The starting design was a 63-residue minibinder that laid two helices against a DUF302 domain-containing protein from Arcobacter.

Target sequence: MQYMEMTTKSVQEVIDSLKEISPKYKFGIQHIHNITETLKSKGIELENECQIVDICNPIIAEKFLSEDMSLSIVMPCKISVYTQDGETIIAMNSLVQLVDDINPDLIEIAQEVQEQLLEIIDEIK

Starting binder: NSGGSGESSKEFRRLIRMMISALSRALLALMRMRRRTDDPEERKEIIRAIDEVEAMIRALNAL

None of these binders was made or assayed, so all structures and binding effects are predictions.

Binder helix 1 ran from target Q84, D85 and E87, along the strand bearing target Y3 to M6, to an acidic helix where target E115, E119 and D122 flanked L118. Binder helix 2 covered target M1 to Y3. Each mutant carried swaps in the incumbent, the best binder so far.

Mutant 1 combined R13L, I20V, L28W and N61A. R13 had paired with target D85, I20 touched target M4, L28 lay against target L118, E119 and D122, and N61 hydrogen-bonded to the target's Q2 backbone. Computed binding went down sharply, leaving no reliable pose. Crowding by tryptophan or the loss of polar anchors could have been responsible.

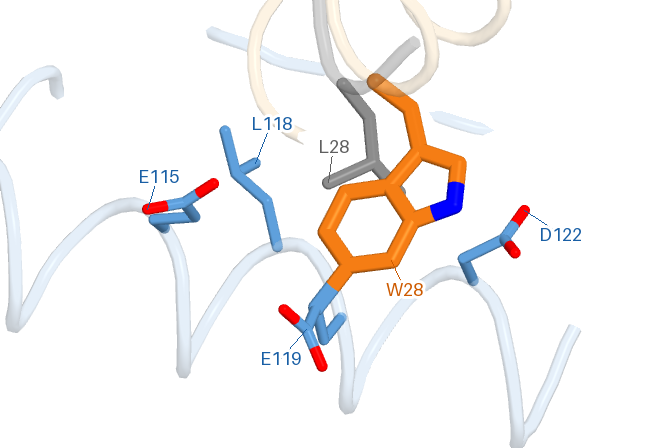
L28W near target E115, L118, E119 and D122, with the old side chain gray, the new one orange and target residues blue. These views use one predicted model apiece and draw its polar contacts as dashes; only those that persist from model to model count as bonds in the text.

Mutant 2 carried L28K, I47R and E54D. L28 had rested on the target's acidic helix, I47 had no lasting contact, and E54 hydrogen-bonded to target Y3. The modelled interface deteriorated severely. The binder could not be placed with confidence, so contacts offered no explanation.

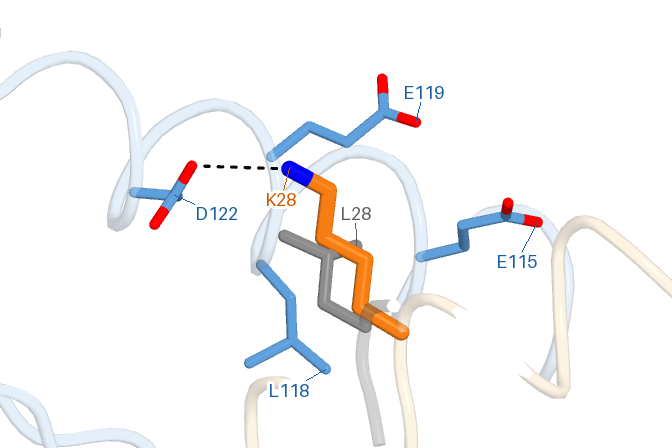
L28K beside target E115, L118, E119 and D122.

Next came S24A, R34K and R35N. S24 had hydrogen-bonded to the target's M4 backbone, R34 grazed target E115, and R35 formed salt bridges with target E115 and E119. Computed binding fell steeply, and the pose became uncertain. Alanine lacks a hydroxyl and asparagine a charge, so the hold on both strand and helix may have suffered.

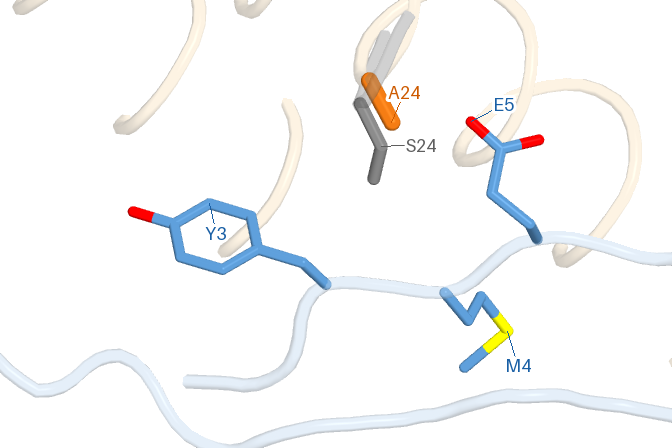
S24A overlaid on the incumbent's pose, with target Y3, M4 and E5.

Mutant 4 introduced S5G, M19L, D38K and R58K. Of the old residues, only R58 had a steady partner, target M1. Computed binding was essentially unchanged, and the swaps were not kept. K58 still lay on target M1 and the others stayed off the interface, which probably explained the tolerance.

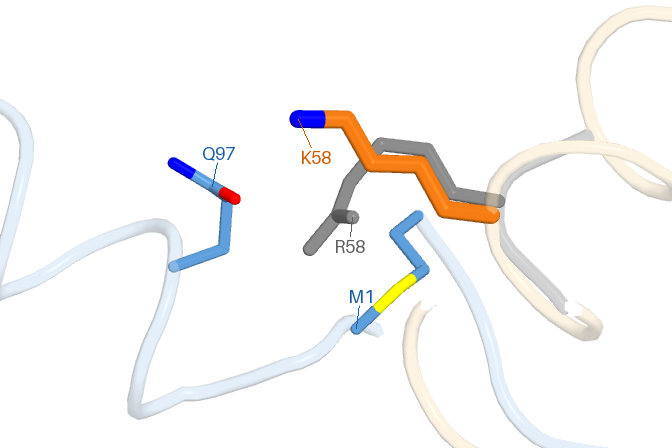
R58K with target M1 and Q97.

In mutant 5 the swaps were K10M, R14Y, S21Q and E54K. K10 had touched target D85, R14 paired with target E87, and S21 and E54 hydrogen-bonded to target E5 and Y3, respectively. The modelled interface deteriorated greatly, with no dependable placement. Disturbing polar contacts on both binder helices at once may have been too much.

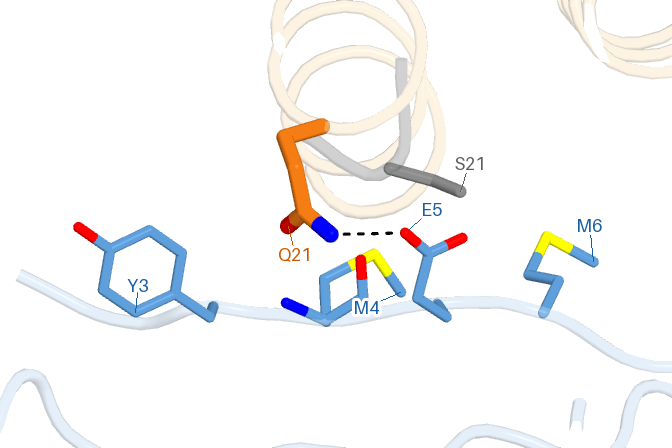
S21Q along target Y3, M4, E5 and M6.

Mutant 6 paired R14M with R17N. Both arginines had formed salt bridges with target E87, and R17 also reached target M4, Q84, D85 and I89. Computed binding held level, so the incumbent stayed. M14 only brushed target D85, N17 retained target M4 and the hydrogen bond to target Q84, and binder R13 now leaned on that glutamine too. The lost salt bridges seemed dispensable, perhaps because water competes for such charges.

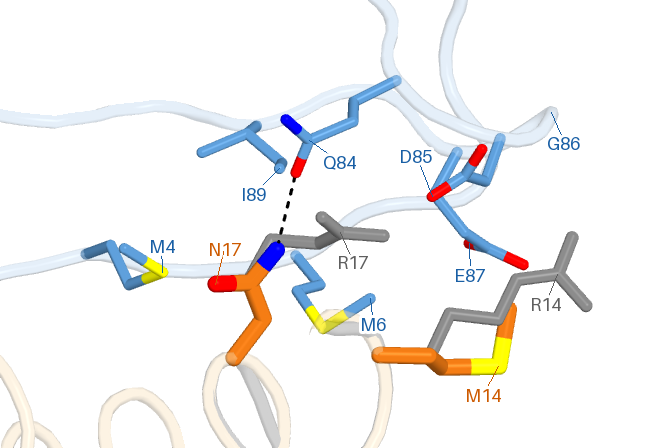
R14M and R17N near target M4, Q84, D85, E87 and I89.

K10L, S21Q, L27Y and R32F made up mutant 7. On the target, K10 had met D85, S21 had met E5, L27 had covered Y3, and R32 had paired with E119 and D122. Computed binding went down. L10 and Q21 kept their partners, Q21 added target M6, and Y27 added target L118 and a hydrogen bond to target Q114. F32 merely skimmed target E115, and losing a positive charge beside that acidic helix may have outweighed the gains.

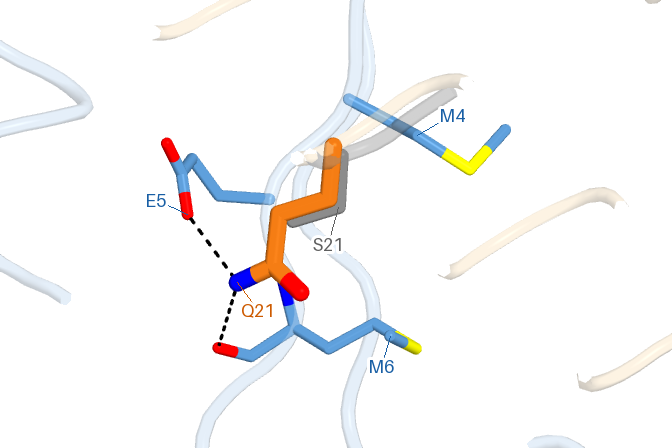
S21Q against target M4, E5 and M6.

Mutant 8 had R14Q and M31H, replacing a salt bridge partner of target E87 and a methionine lying on target E115 and L118. The modelled interface deteriorated. Q14 hydrogen-bonded to target E87, and H31 to target E115 while losing target L118. Since R14 had seemed replaceable, the rigid, polar histidine was the likelier cause.

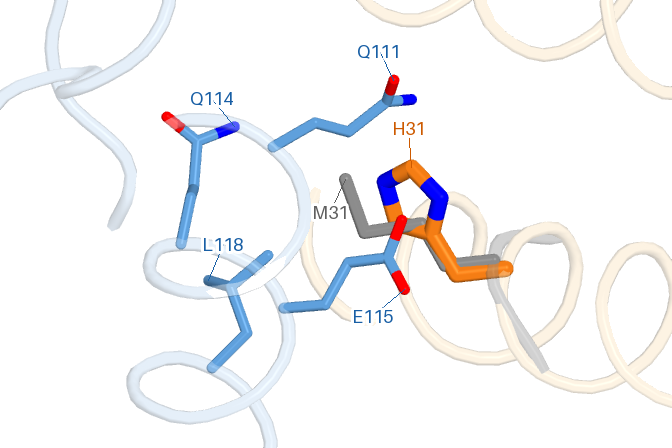
M31H among target Q111, Q114, E115 and L118.

Mutant 9 brought K10D, R17V and M31L. K10 had rested on target D85, R17 spanned target M4, Q84, D85, E87 and I89, and M31 met target E115 and L118. Computed binding went up, and this became the incumbent. V17 nestled against target M4, M6 and I89, L31 touched target E115, and binder S21 gained a hydrogen bond to the target's M6 backbone. Valine plausibly suited that hydrophobic patch well enough to offset placing D10 near the like charge of target D85, although no swap was isolated.

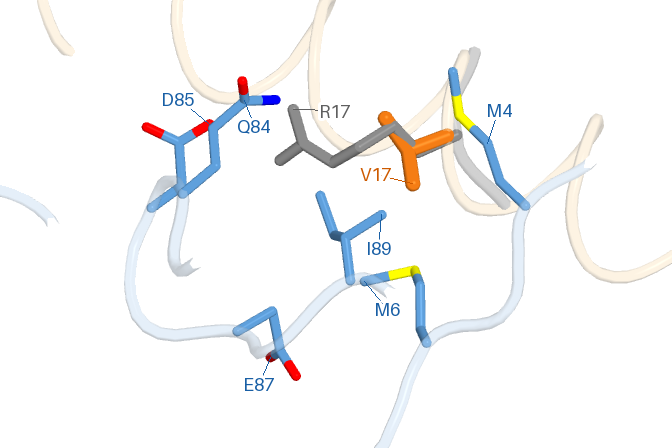
R17V with target M4, M6, Q84, D85, E87 and I89.

Mutant 10 applied L27V and E54D to residues that met target Y3, by packing and by hydrogen bonding respectively. The modelled interface improved, and both swaps were carried forward. Those interactions survived, D54 added target M1, and binder S24 settled against target Y3, though binder S21 lost its backbone bond and binder R34 its salt bridge to target E115. Shorter side chains may have let the helices sit more snugly around the tyrosine.

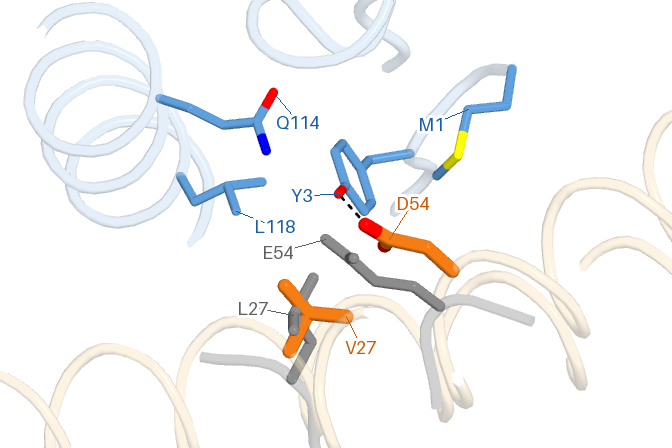
L27V and E54D around target M1, Y3, Q114 and L118.

Mutant 11 restored earlier residues through V27L, L31M and D54E, and added R58K. V27 and D54 had contacted target Y3, D54 and R58 target M1, and L31 target E115. Computed binding dropped. M31 regained target L118 and K58 kept target M1, but E54 left that methionine and binder S24 came off target Y3. This again suggested that compact residues fitted better around the tyrosine.

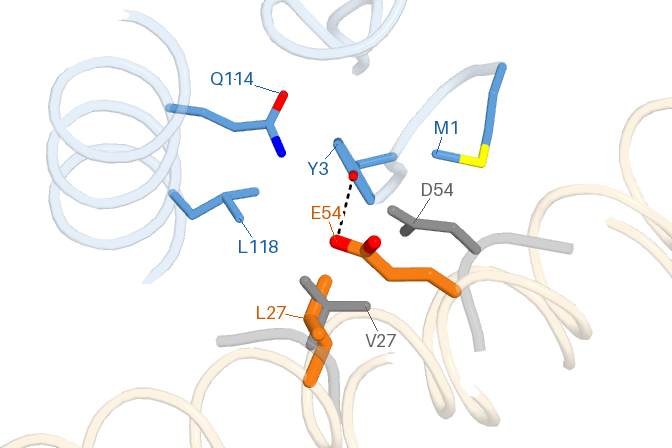
V27L and D54E near target M1, Y3, Q114 and L118.

L28K and R32K followed. L28 had lain across target L118, E119 and D122, with R32 pairing with both acids. The result was a deterioration of the modelled interface. K28 preserved the packing and formed a salt bridge to target D122, but K32 paired only with target E119, which binder R35 released. Lysine at 32 may have lacked arginine's reach.

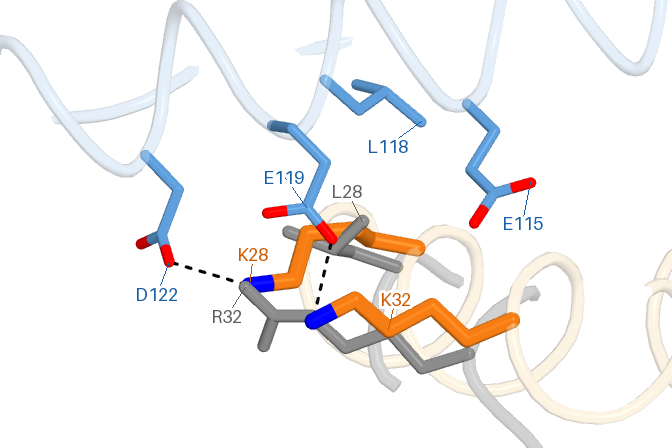
L28K and R32K facing target E115, L118, E119 and D122.

Mutant 13 contained I20V, L28Q, L31I and D54S. I20 had touched target M4, L28 and L31 the target's acidic helix, and D54 target M1 and Y3. Computed binding went far down, and no trustworthy pose emerged. Weaker packing at several sites was a possible cause.

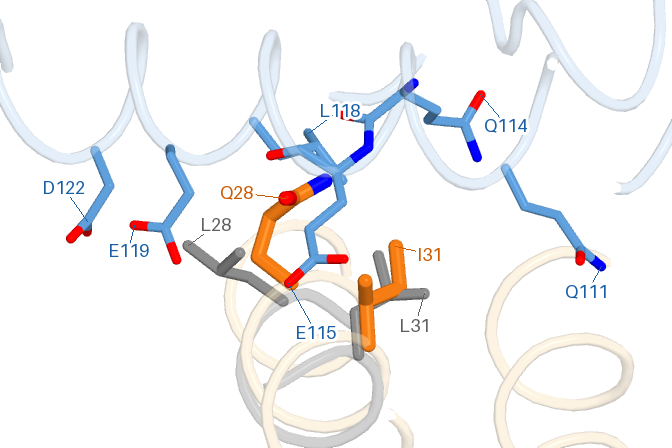
L28Q and L31I overlaid on the incumbent's pose, near target Q111, E115, L118 and D122.

Mutant 14 combined D10P, S21G, L28K and R58E. D10 had sat beside target D85, S21 hydrogen-bonded to target E5, L28 covered target L118, E119 and D122, and R58 touched target M1. Computed binding rose, making this the incumbent. P10 lay on target D85 without charge repulsion, G21 hardly met the strand, and E58 kept target M1. K28 retained the packing and paired with target D122, while binder R32 gave up that acid and binder R35 lost target E119. Because L28K had also appeared in losing mutants, its company probably mattered, perhaps especially the removal of D10.

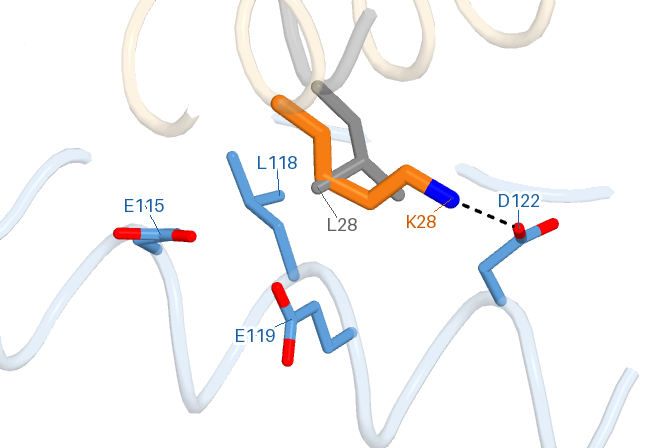
L28K against target E115, L118, E119 and D122.

In mutant 15 the swaps were M18F, S24E, R32M and E58K. M18 had touched target M6, S24 target Y3 and the M4 backbone, R32 target E119, and E58 target M1. The modelled interface deteriorated badly. E24 lost the backbone hydrogen bond and approached the like charge of target E5, F18 scarcely reached target M6, and M32 traded a salt bridge for packing on target E115. Any of these could have hurt, whereas K58 kept its contact.

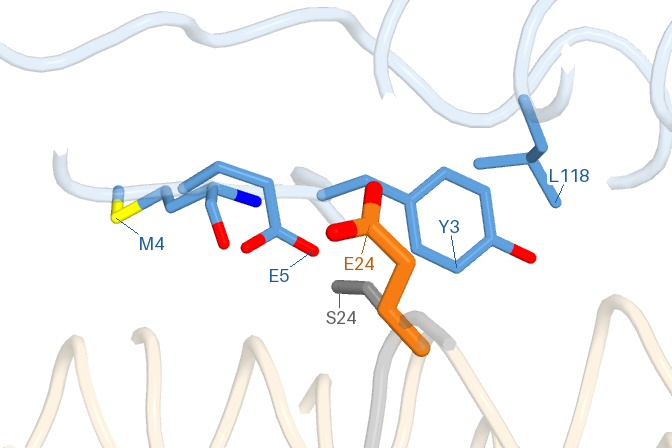
S24E beside target Y3, M4, E5 and L118.

Mutant 16 carried L31H, I47W and E58K. L31 had lain against target Q111, Q114 and E115, I47 grazed target Q111, and E58 touched target M1. Computed binding declined. H31 hydrogen-bonded to target E115 but left the glutamines, W47 leaned on target Q111, and binder R34 shifted from target E108 and Q111 to E115. As in mutant 8, histidine seemed a poor substitute for a nonpolar side chain, though tryptophan may also have displaced R34.

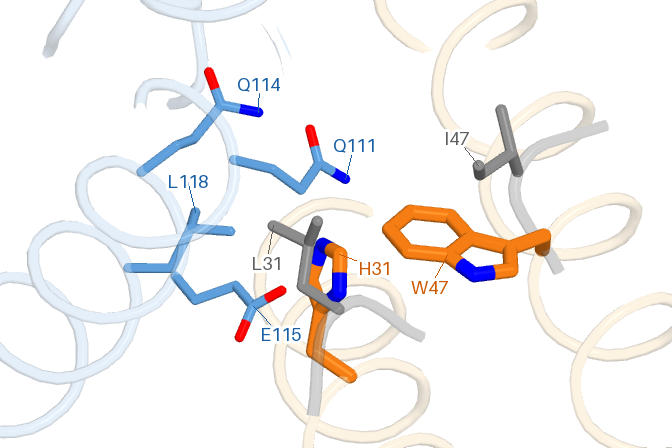
L31H and I47W with target Q111, Q114, E115 and L118.

I20T, I47V and I57F came together in mutant 17. I20 had rested on target M4, I47 lightly met target Q111, and I57 covered target M1 and Y3. A large fall in computed binding followed, with the pose left unresolved. Threonine may have been too polar for its site, or phenylalanine too bulky.

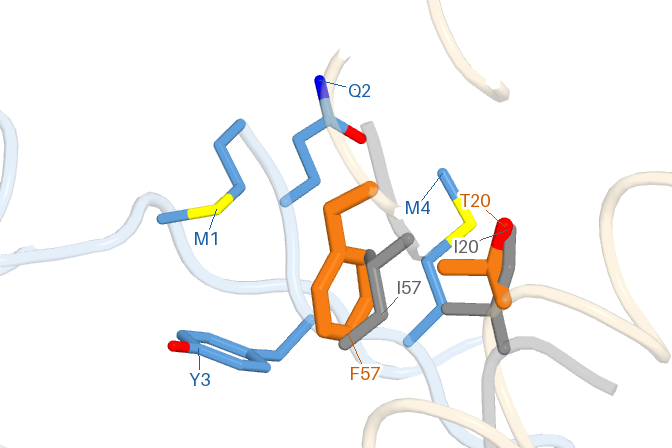
I20T and I57F along target M1, Q2, Y3 and M4.

Mutant 18 introduced V17I, G21K and I47H. V17 had occupied the patch of target M4, M6 and I89, G21 skimmed target M4 and E5, and I47 brushed target Q111. The modelled interface deteriorated drastically, and no convincing placement remained. Added bulk at 17 and 21 might have held helix 1 away from the target strand.

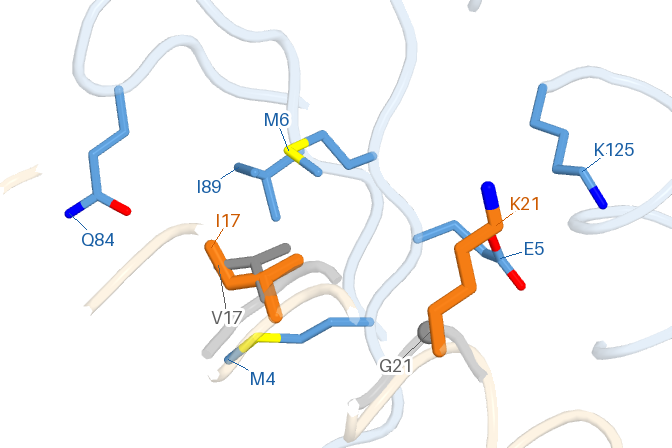
V17I and G21K near target M4, E5, M6 and I89.

Mutant 19 had K28Y, L31V and E58D. K28 had lain on target L118 and E119 and paired with target D122, L31 met target Q111, Q114 and E115, and E58 touched target M1. Computed binding went down steeply. Y28 stayed on target L118 and D122 without a salt bridge, V31 reached only target E115, and D58 kept target M1. Binder R32, R34 and R35 gained salt bridges, but binder P10, R14 and S24 lost packing, suggesting an unfavorable shift of helix 1.

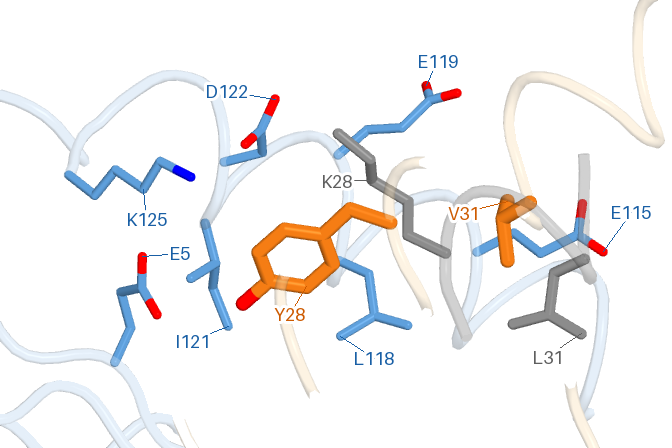
K28Y and L31V facing target E115, L118, E119 and D122.

The best design overall was mutant 14, whose computed binding was far above that of the start. It differed by K10P, R17V, S21G, L27V, L28K, M31L, E54D and R58E.

Final binder: NSGGSGESSPEFRRLIVMMIGALSRAVKALLRMRRRTDDPEERKEIIRAIDEVDAMIEALNAL

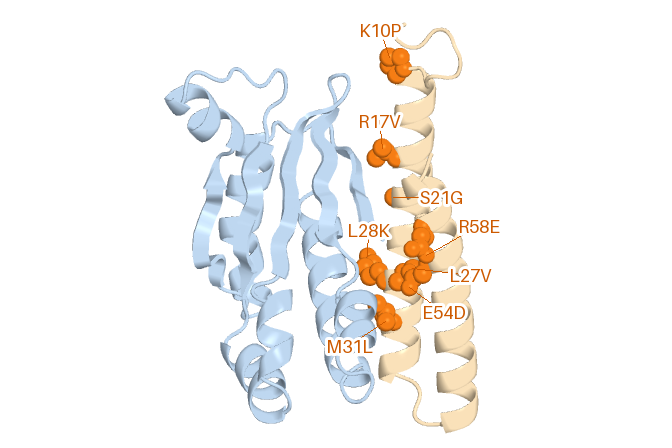
The final complex, with the target pale blue, the binder pale orange and side chains that differ from the start as orange spheres.

Swaps always came in groups, so preferences at single positions remained inferences. Along the target strand, the predictions favored moderate-sized nonpolar residues: binder V17, M18 and I20 over the patch of target M4, M6 and I89, and binder V27 and I57 around target Y3. They favored short hydrogen-bonding residues alongside, with binder S24 and N61 meeting the target backbone and binder D54 meeting target Y3. Against the acidic helix they favored leucine at binder position 31 amid long positive side chains, with K28, R32 and R35 pairing with target D122, E119 and E115, and R34 and R43 with target E108. At the other end, neutral binder P10 sat by target D85 while binder R13 and R14 paired with target D85 and E87, though position 14, like 58, appeared tolerant.

The predictions disfavored binders with histidine at 31, an aromatic ring at 28, a smaller residue at 20, a long one at 21, or replacements for S24 or R32. New salt bridges and hydrogen bonds did not reliably raise computed binding when close packing was lost.